# Substitutions in a minibinder against a FlgN family protein

The target is a FlgN family protein from *Caldalkalibacillus*.

Target sequence: METHRELLQRLYAETCRIREQLARVHEDMNRNDPAVVEQLQAAVEARGHTIAKLQNLQQEGSLAWTGEEKELLARLREWEPELNERLRSLYTAFARQLQKLNQGKQAAHKYQQPYAAIYTDGTYIDKRK

Starting minibinder: MTEEEKEDEKILKEIEEFVEKLEKEDLYDSKVERIFISAMKDLVKGIKENGGSVPQELKMGFQFFKIVMKYLGL

Predicted complex (target, then binder):
């Protein structure tokens, strides 16, 4: 029932929502409400469904994009590097935080990482025994 | 067992199964993804050996990692 124009307009709106929700995700994991990540997940899933429907229409026949549709596609293409960079920045930051959390647990019994003890909750300053 | 402890045990299993699948299928190739997976594996191991609750960072990190894989089509 949906036309490729309607699906493309939806894809544009869904991508805008992902862009907005990625801006709300804080690089410090402890500052994020779990609901923010859940909302991002839902938006990514919705976009995936819309892409699948567009792919099905393209597979069934030759699509000739109108001038308006070409403009929407151009805007989507302009956003892709920004979205990819934001995603990579966030998951890089999250990976580093998980790595530090693991290193902090391992280092807690060694006494020999004083800067970690100064800067993170749950570690301690070298006691100078 | 409390409901929180049951939920935590389920999340740990989900992480292990997800990571095992990725490693068997060799579906990841970036240095950051390897760091992410290794950190999750080490945290899961530590929780299982020492007890304690699953940190919120691990829950959120796992969920976010799944989102990124889905967005990239992996």
């Amino acid at each position: 029932m949906e036309t490729h124009r309607e699906l493309l307009q939806r894809l544009y709106a869904e991508t805008c929502r992902i862009r907005e929700q990625l801006a709300r995700v804080h690089e410090d994991m402890n500052r994020n409400d779990p609901a923010v990540v859940e909302q991002l997940q839902a938006a990514v899933e919705a976009r995936g469904h819309t892409i699948a429907k567009l792919q099905n229409l393209q597979q069934e026949g030759s699509l000739a994009w109108t001038g308006e549709e070409k403009e929407l596609l151009a805007r989507l293409r302009e956003w892709e590097p920004e979205l990819n960079e934001r995603l990579r920045s966030l998951y890089t930051a999250f990976a580093r935080q998980l790595q530090k959390l693991n290193q902090g647990k391992q280092a807690a019994h060694k006494y020999q990482q004083p800067y970690a003890a100064i800067y993170t909750d749950g570690t301690y300053i070298d006691k100078r025994k | 067992m409390t409901e929180e402890e049951k939920e935590d045990e389920k999340i740990l299993k989900e992480i292990e199964e997800f990571v095992e699948k990725l490693e068997k299928e060799d579906l990841y190739d970036s240095k950051v993804e390897r760091i992410f997976i290794s950190a999750m594996k080490d945290l899961v191991k530590g929780i299982k050996e020492n007890g304690g609750s699953v940190p919120q960072e691990l829950k959120m990190g796992f969920q976010f990692f799944k989102i990124v894989m889905k967005y990239l089509g992996l």

The structures and the binding outcomes here were all computed from predicted interfaces; nothing was measured in a lab.

## V32A + A39S

This variant scored level with the incumbent, which at this point was the starting design, so neither substitution was kept. Both positions are on the binder's helix 2. V32 lay against target Y91 and T92, and the smaller A32 still reached both. A39 sat against target L98, and S39 stayed there too. Both replacements were small, which probably explains why the interface hardly noticed.

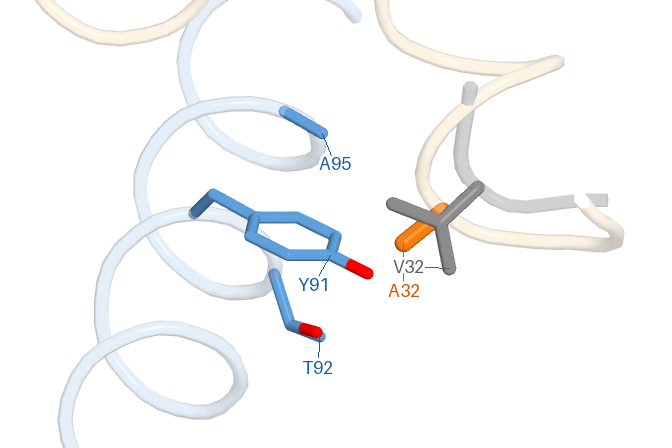
Close-up of V32A, with the old side chain in gray, the new one in orange and target residues Y91, T92 and A95 in blue. These views use one predicted model apiece and draw its polar contacts as dashes; some don't hold up in repeat predictions, and the text doesn't count them.

## P55F + E57S

Predicted affinity fell, and the incumbent stayed in place. P55, in the loop before helix 3, had rested on target L101; F55 found no lasting partner. E57, near the start of helix 3, had covered target M29, N30 and L101 and hydrogen-bonded to N30. The shorter S57 only grazed that area, probably because it lacks the reach. The binder's Q63 also lost its contacts with target V37 and Q41. The two substitutions were not separated, so the blame is shared.

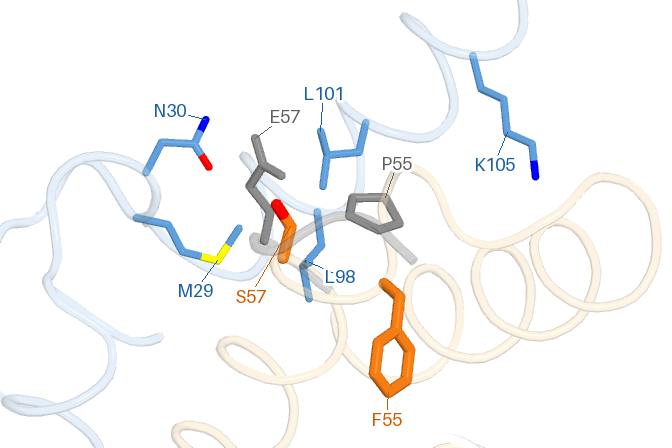
Close-up of E57S and P55F, with target residues M29, N30, L98, L101 and K105.

## G52E + L74Q

This pair was predicted to strengthen binding, and both substitutions were carried forward in a new incumbent. In the loop between helices 2 and 3, G52 had touched nothing on the target, whereas E52 formed a salt bridge with target K105, a natural match of opposite charges. Near the binder's C-terminus, L74 had also been idle. Q74 hydrogen-bonded to the backbone of target V44 and to R47, and lay against G48 and I51. Which of the two mattered more was not tested here.

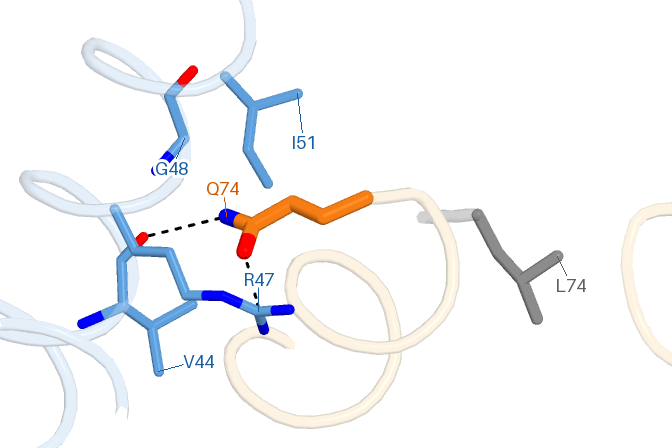
Close-up of L74Q, with the old binder laid onto the new pose and target residues V44, R47, G48 and I51.

## M1Q + Q63I

The predicted effect was neutral, so the incumbent remained. Residue 1 had no contact with the target before or after. On helix 3, Q63 had hydrogen-bonded to target Q41 while resting on V37. I63 gave up the hydrogen bond but lay against both residues. Added nonpolar contact may have made up for the lost polar one.

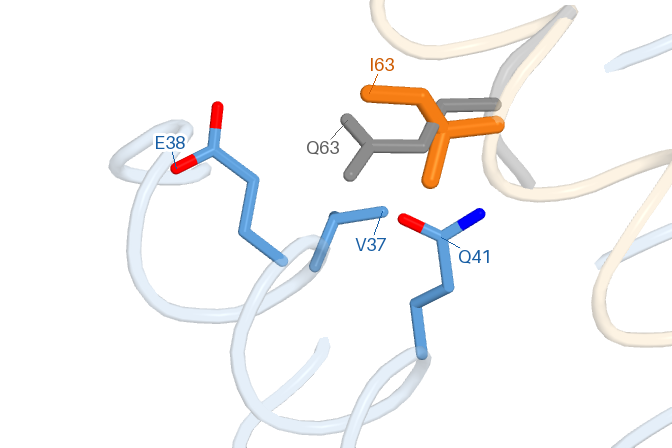
Close-up of Q63I, with target residues V37, E38 and Q41.

## E5R + K70L

Predicted affinity was essentially unchanged, and neither substitution was adopted. E5 is on helix 1, away from the target, and R5 stayed clear of it as well. K70, on helix 3, lay along target V44 and E45, and L70 covered the same two residues. The lysine's charge near E45 therefore seems to have counted for little.

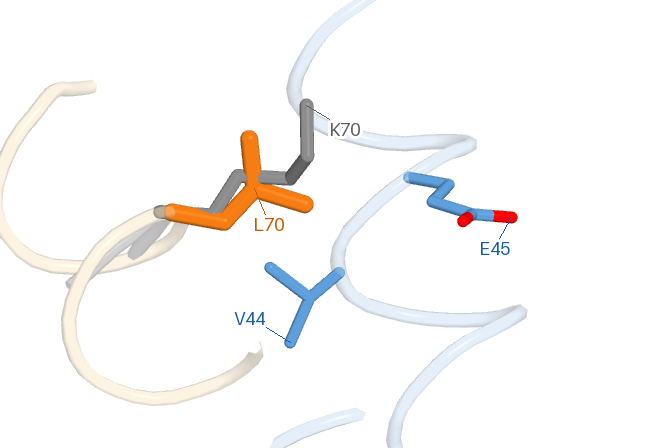
Close-up of K70L, with target residues V44 and E45.

## L72F + Q74I

This one scored about even with the incumbent, which was retained. At the end of helix 3, L72 had only brushed target N84, while the larger F72 settled against N84 and L87. In exchange, I74 lost everything Q74 had held: the hydrogen bonds to R47 and the V44 backbone, and the contacts with G48 and I51. The new aromatic contact may have offset that loss, but the paired test cannot show it.

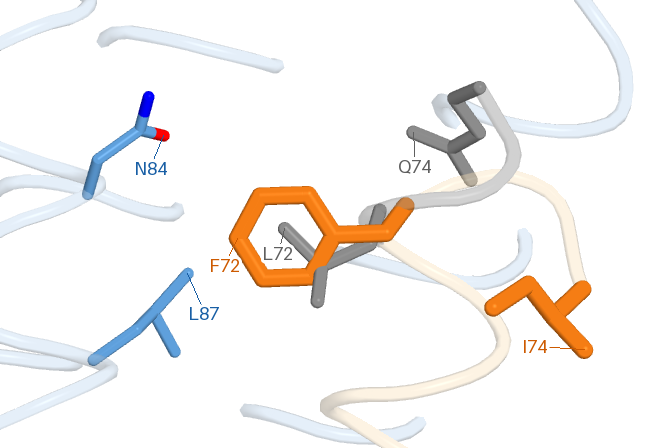
Close-up of Q74I and L72F, with the old binder laid onto the new pose and target residues N84 and L87.

## G61Y + V68M

The variant scored below the incumbent and was dropped. Both positions are on helix 3. G61 had lightly touched target M29, F94 and L98; Y61 pressed on all three and added a hydrogen bond to Q97. M68 gained contact with target Y91. Those local gains do not explain the drop. One possibility is that a bulky residue at 61 disturbed its surroundings, since the binder's P55 lost target L101 and its E57 lost target M29.

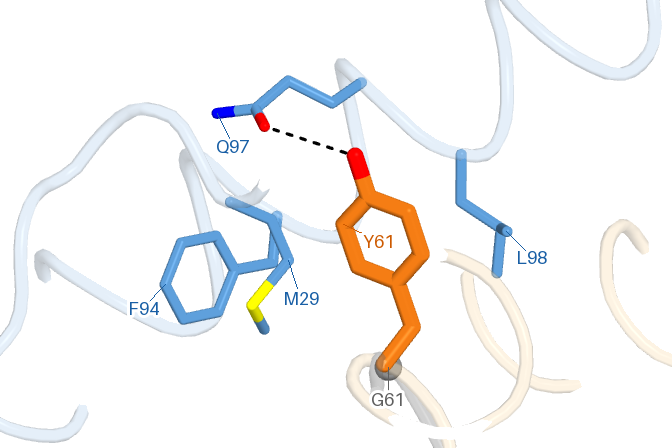
Close-up of G61Y, with target residues M29, F94, Q97 and L98.

## D8E + K70Y

There was no meaningful change in predicted affinity, and the incumbent held. D8 on helix 1 and its replacement E8 carry the same charge, and neither met the target. On helix 3, Y70 kept K70's contact with target V44 but lost the one with E45. As with leucine, losing the positive charge here had no visible cost.

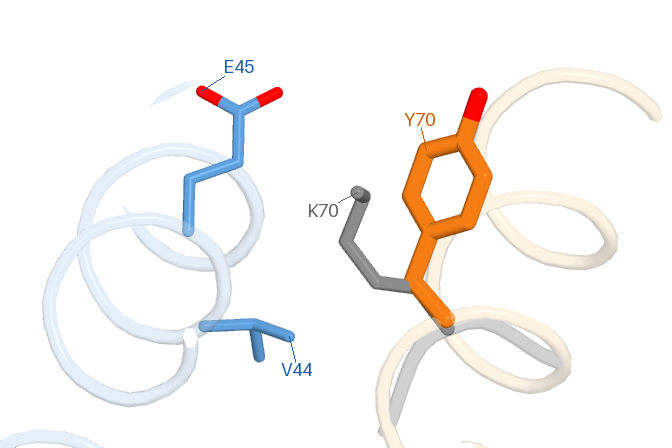
Close-up of K70Y, with target residues V44 and E45.

## E9L + N50K

This variant came out on a par with the incumbent, so nothing was carried forward. Position 9, on helix 1, was away from the target with either residue. N50, at the end of helix 2, had hydrogen-bonded to target H109 and rested against it, whereas K50 merely skimmed that histidine. The contact looked worth little in the prediction, perhaps because it sits at the edge.

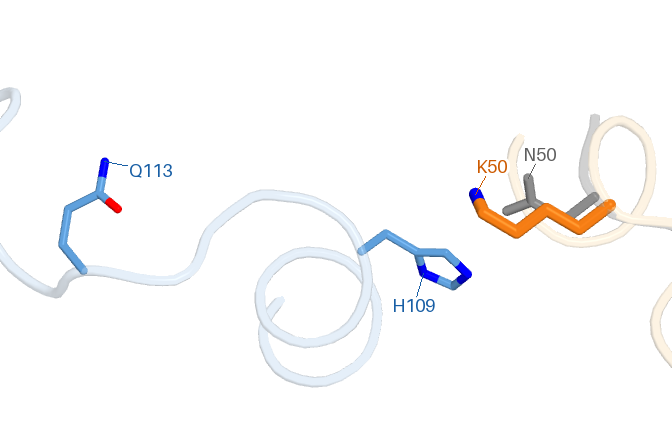
Close-up of N50K, with target residues H109 and Q113.

## M60V + G61F

Predicted affinity was far lower, and the incumbent stayed. On helix 3, M60 had reached target M29, N32, P34 and V37; the shorter V60 only just met M29. Next to it, F61 made fuller contact with target M29, F94, A95 and L98 than G61 had. The binder's F36 lost its contact with target F94. The likeliest reading is a loss of reach at 60 combined with crowding at 61, in unknown proportions.

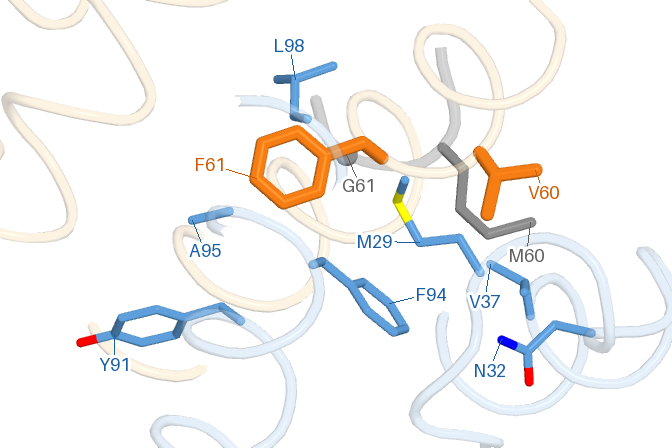
Close-up of G61F and M60V, with target residues M29, N32, V37, Y91, F94, A95 and L98.

## L43M + Y71N

The pair was predicted to weaken binding and was rejected. On helix 2, L43 had covered target L98, L101, N102 and K105, but M43 kept only L101 and N102. On helix 3, Y71 had lain against target I18, V44, R47, L83 and L87 and hydrogen-bonded to E80. N71 just grazed V44. Asparagine is smaller and not aromatic, so it plausibly could not fill that space, though L43M may have contributed.

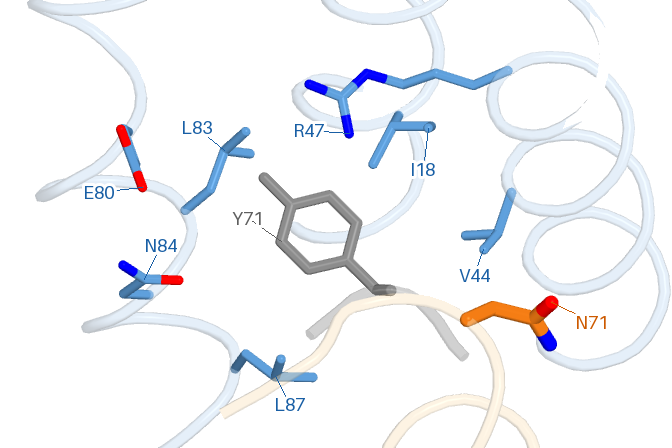
Close-up of Y71N, with target residues I18, V44, R47, E80, L83, N84 and L87.

## E52V + P55V

Predicted affinity dropped, leaving the incumbent untouched. Both positions are in the loop between helices 2 and 3. V52 still leaned on target K105, but without a charge it could not keep E52's salt bridge. V55 lost P55's contact with target L101. The binder's Q63 also let go of target V37 and Q41. The missing charge pair is a reasonable suspect, but the change at 55 came with it.

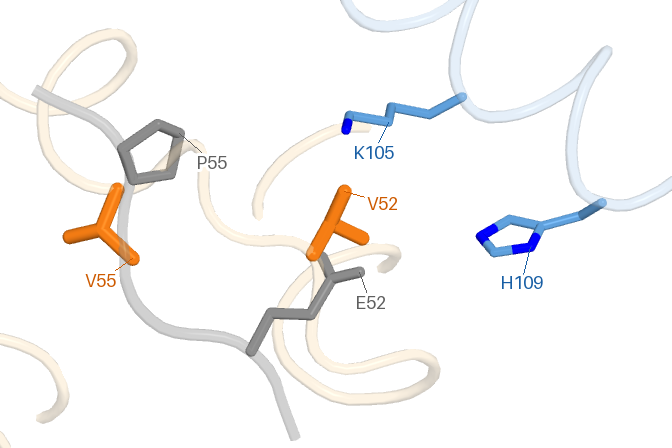
Close-up of E52V and P55V, with the old binder laid onto the new pose and target residues K105 and H109.

## K70Q + L72R

Scores barely moved, and the incumbent was kept. On helix 3, Q70 held on to target V44 but not E45. R72 made a hydrogen bond to target Y91, where L72 had only brushed N84. Meanwhile the binder's Y71 lost its contact with target I18. The small gains and losses may simply have cancelled out.

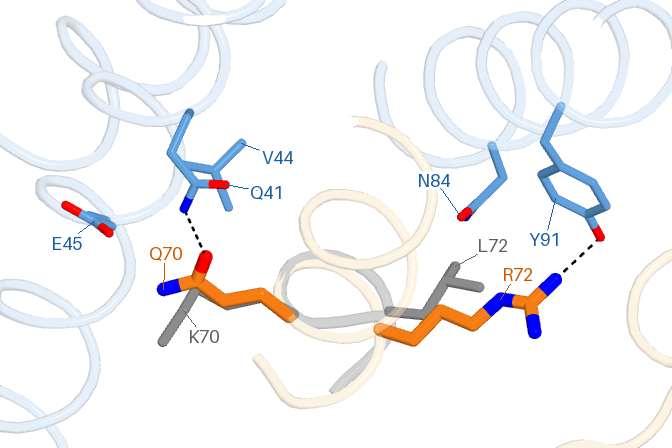
Close-up of K70Q and L72R, with target residues Q41, V44, E45, N84 and Y91.

## E9V + I35E

The predicted effect was negligible, and the incumbent stood. V9, like E9, was clear of the target. On helix 2, I35 had touched target A95 and Q99 only lightly, and E35 still skimmed Q99. With so little contact to lose, even a swap from nonpolar to charged was probably cheap.

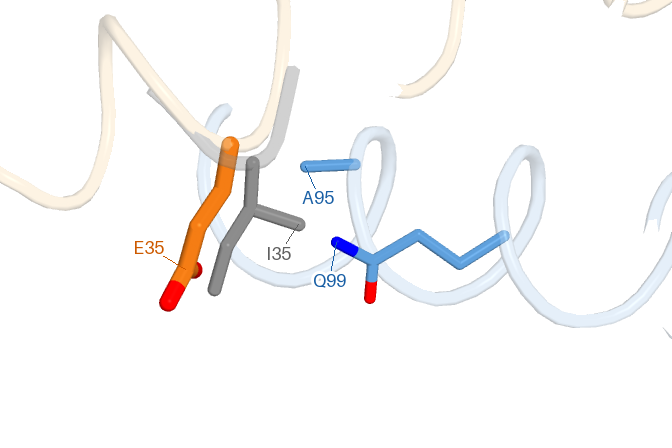
Close-up of I35E, with target residues A95 and Q99.

## E33T + N50Y

Here the variant scored above the incumbent and replaced it, with T33 and Y50 both carried forward. On helix 2, E33 had rested against target Y91, and T33 hydrogen-bonded to it instead. At the end of the same helix, Y50 gave up N50's hydrogen bond to target H109 but still lay against that residue, where its aromatic ring is a plausible partner for the histidine. The binder's D42 also gained a hydrogen bond to target N102. The gain belongs to the pair.

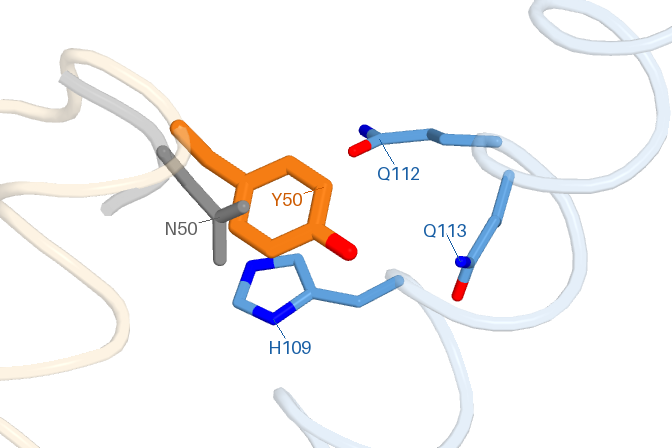
Close-up of N50Y, with target residues H109, Q112 and Q113.

## A39T + L72F

This variant and the incumbent were predicted to bind about equally well, so no change was made. T39, on helix 2, stayed against target L98 just as A39 had. F72, on helix 3, gained contact with target N84, L87 and R88. The binder's V32, I35 and E57 each lost a contact, which may have balanced the phenylalanine's gains.

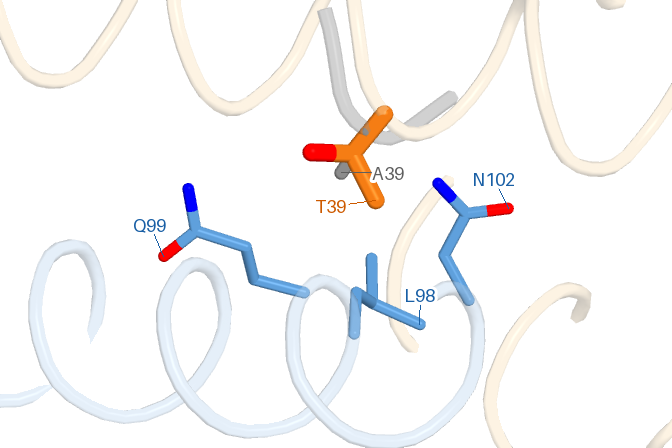
Close-up of A39T, with target residues L98, Q99 and N102.

## P55N + I67T

Predicted affinity held steady, and the incumbent was not replaced. In the loop, N55 only grazed target L101 and K105, where P55 had rested on L101. On helix 3, T67 kept all of I67's partners: target L40, Q41 and V44. The E52 salt bridge to target K105 disappeared without a clear penalty. Gains by the binder's D42, M60 and Q63 may have compensated.

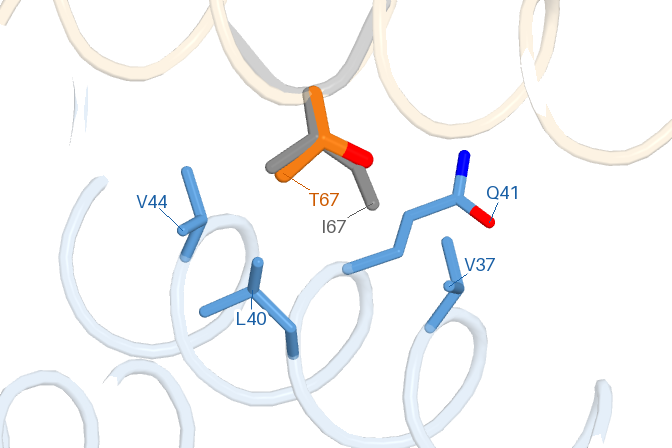
Close-up of I67T, with target residues V37, L40, Q41 and V44.

## A39T + E57Q

The result was a tie, and the incumbent remained. T39 again stayed against target L98. On helix 3, Q57 skimmed target M29, N30 and L101 where E57 had made fuller contact. Glutamine is about as long as glutamate, which may be why the looser fit cost nothing clear.

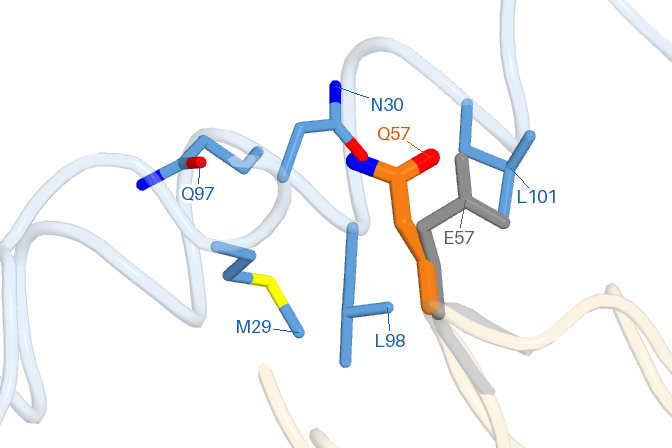
Close-up of E57Q, with target residues M29, N30, Q97, L98 and L101.

## The final design

The best design overall carries G52E, L74Q, E33T and N50Y, and its predicted affinity is higher than the starting design's.

Final minibinder: MTEEEKEDEKILKEIEEFVEKLEKEDLYDSKVTRIFISAMKDLVKGIKEYGESVPQELKMGFQFFKIVMKYLGQ

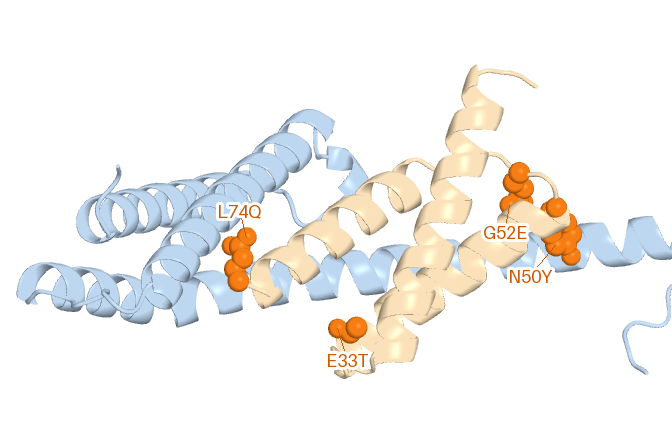
The whole final complex, with the target in pale blue, the binder in pale orange and the side chains that differ from the start as orange spheres.

## What this target wants from a binder

The predictions favor a binder that lays helices 2 and 3 across the target's nonpolar and aromatic surface. F36 and F64 sit around target Y91 and F94, and L43 covers L98 and L101; F36 and F64 were never substituted, so their importance is inferred from contacts alone. M60 and Y71 look best left long and aromatic, respectively, because variants that shortened them lost ground, though always alongside a second change. Position 61 seems to want glycine: both variants with an aromatic there did worse, despite extra contacts.

Around the rim, the favored additions were a negative charge at 52 facing target K105, a polar residue at 74 near V44 and R47, threonine at 33 by Y91 and tyrosine at 50 by H109. Each came as half of a pair, and later variants lost the contacts at 52 or 74 without a clear penalty, so none is proven essential.

Positions 39, 63, 67 and 70 tolerated the swaps tried, as did the lightly touching 35. Position 57 accepted glutamine, while serine appeared only in a losing pair. The main things to avoid are bulk at 61 and cuts to the side chains at 60 and 71.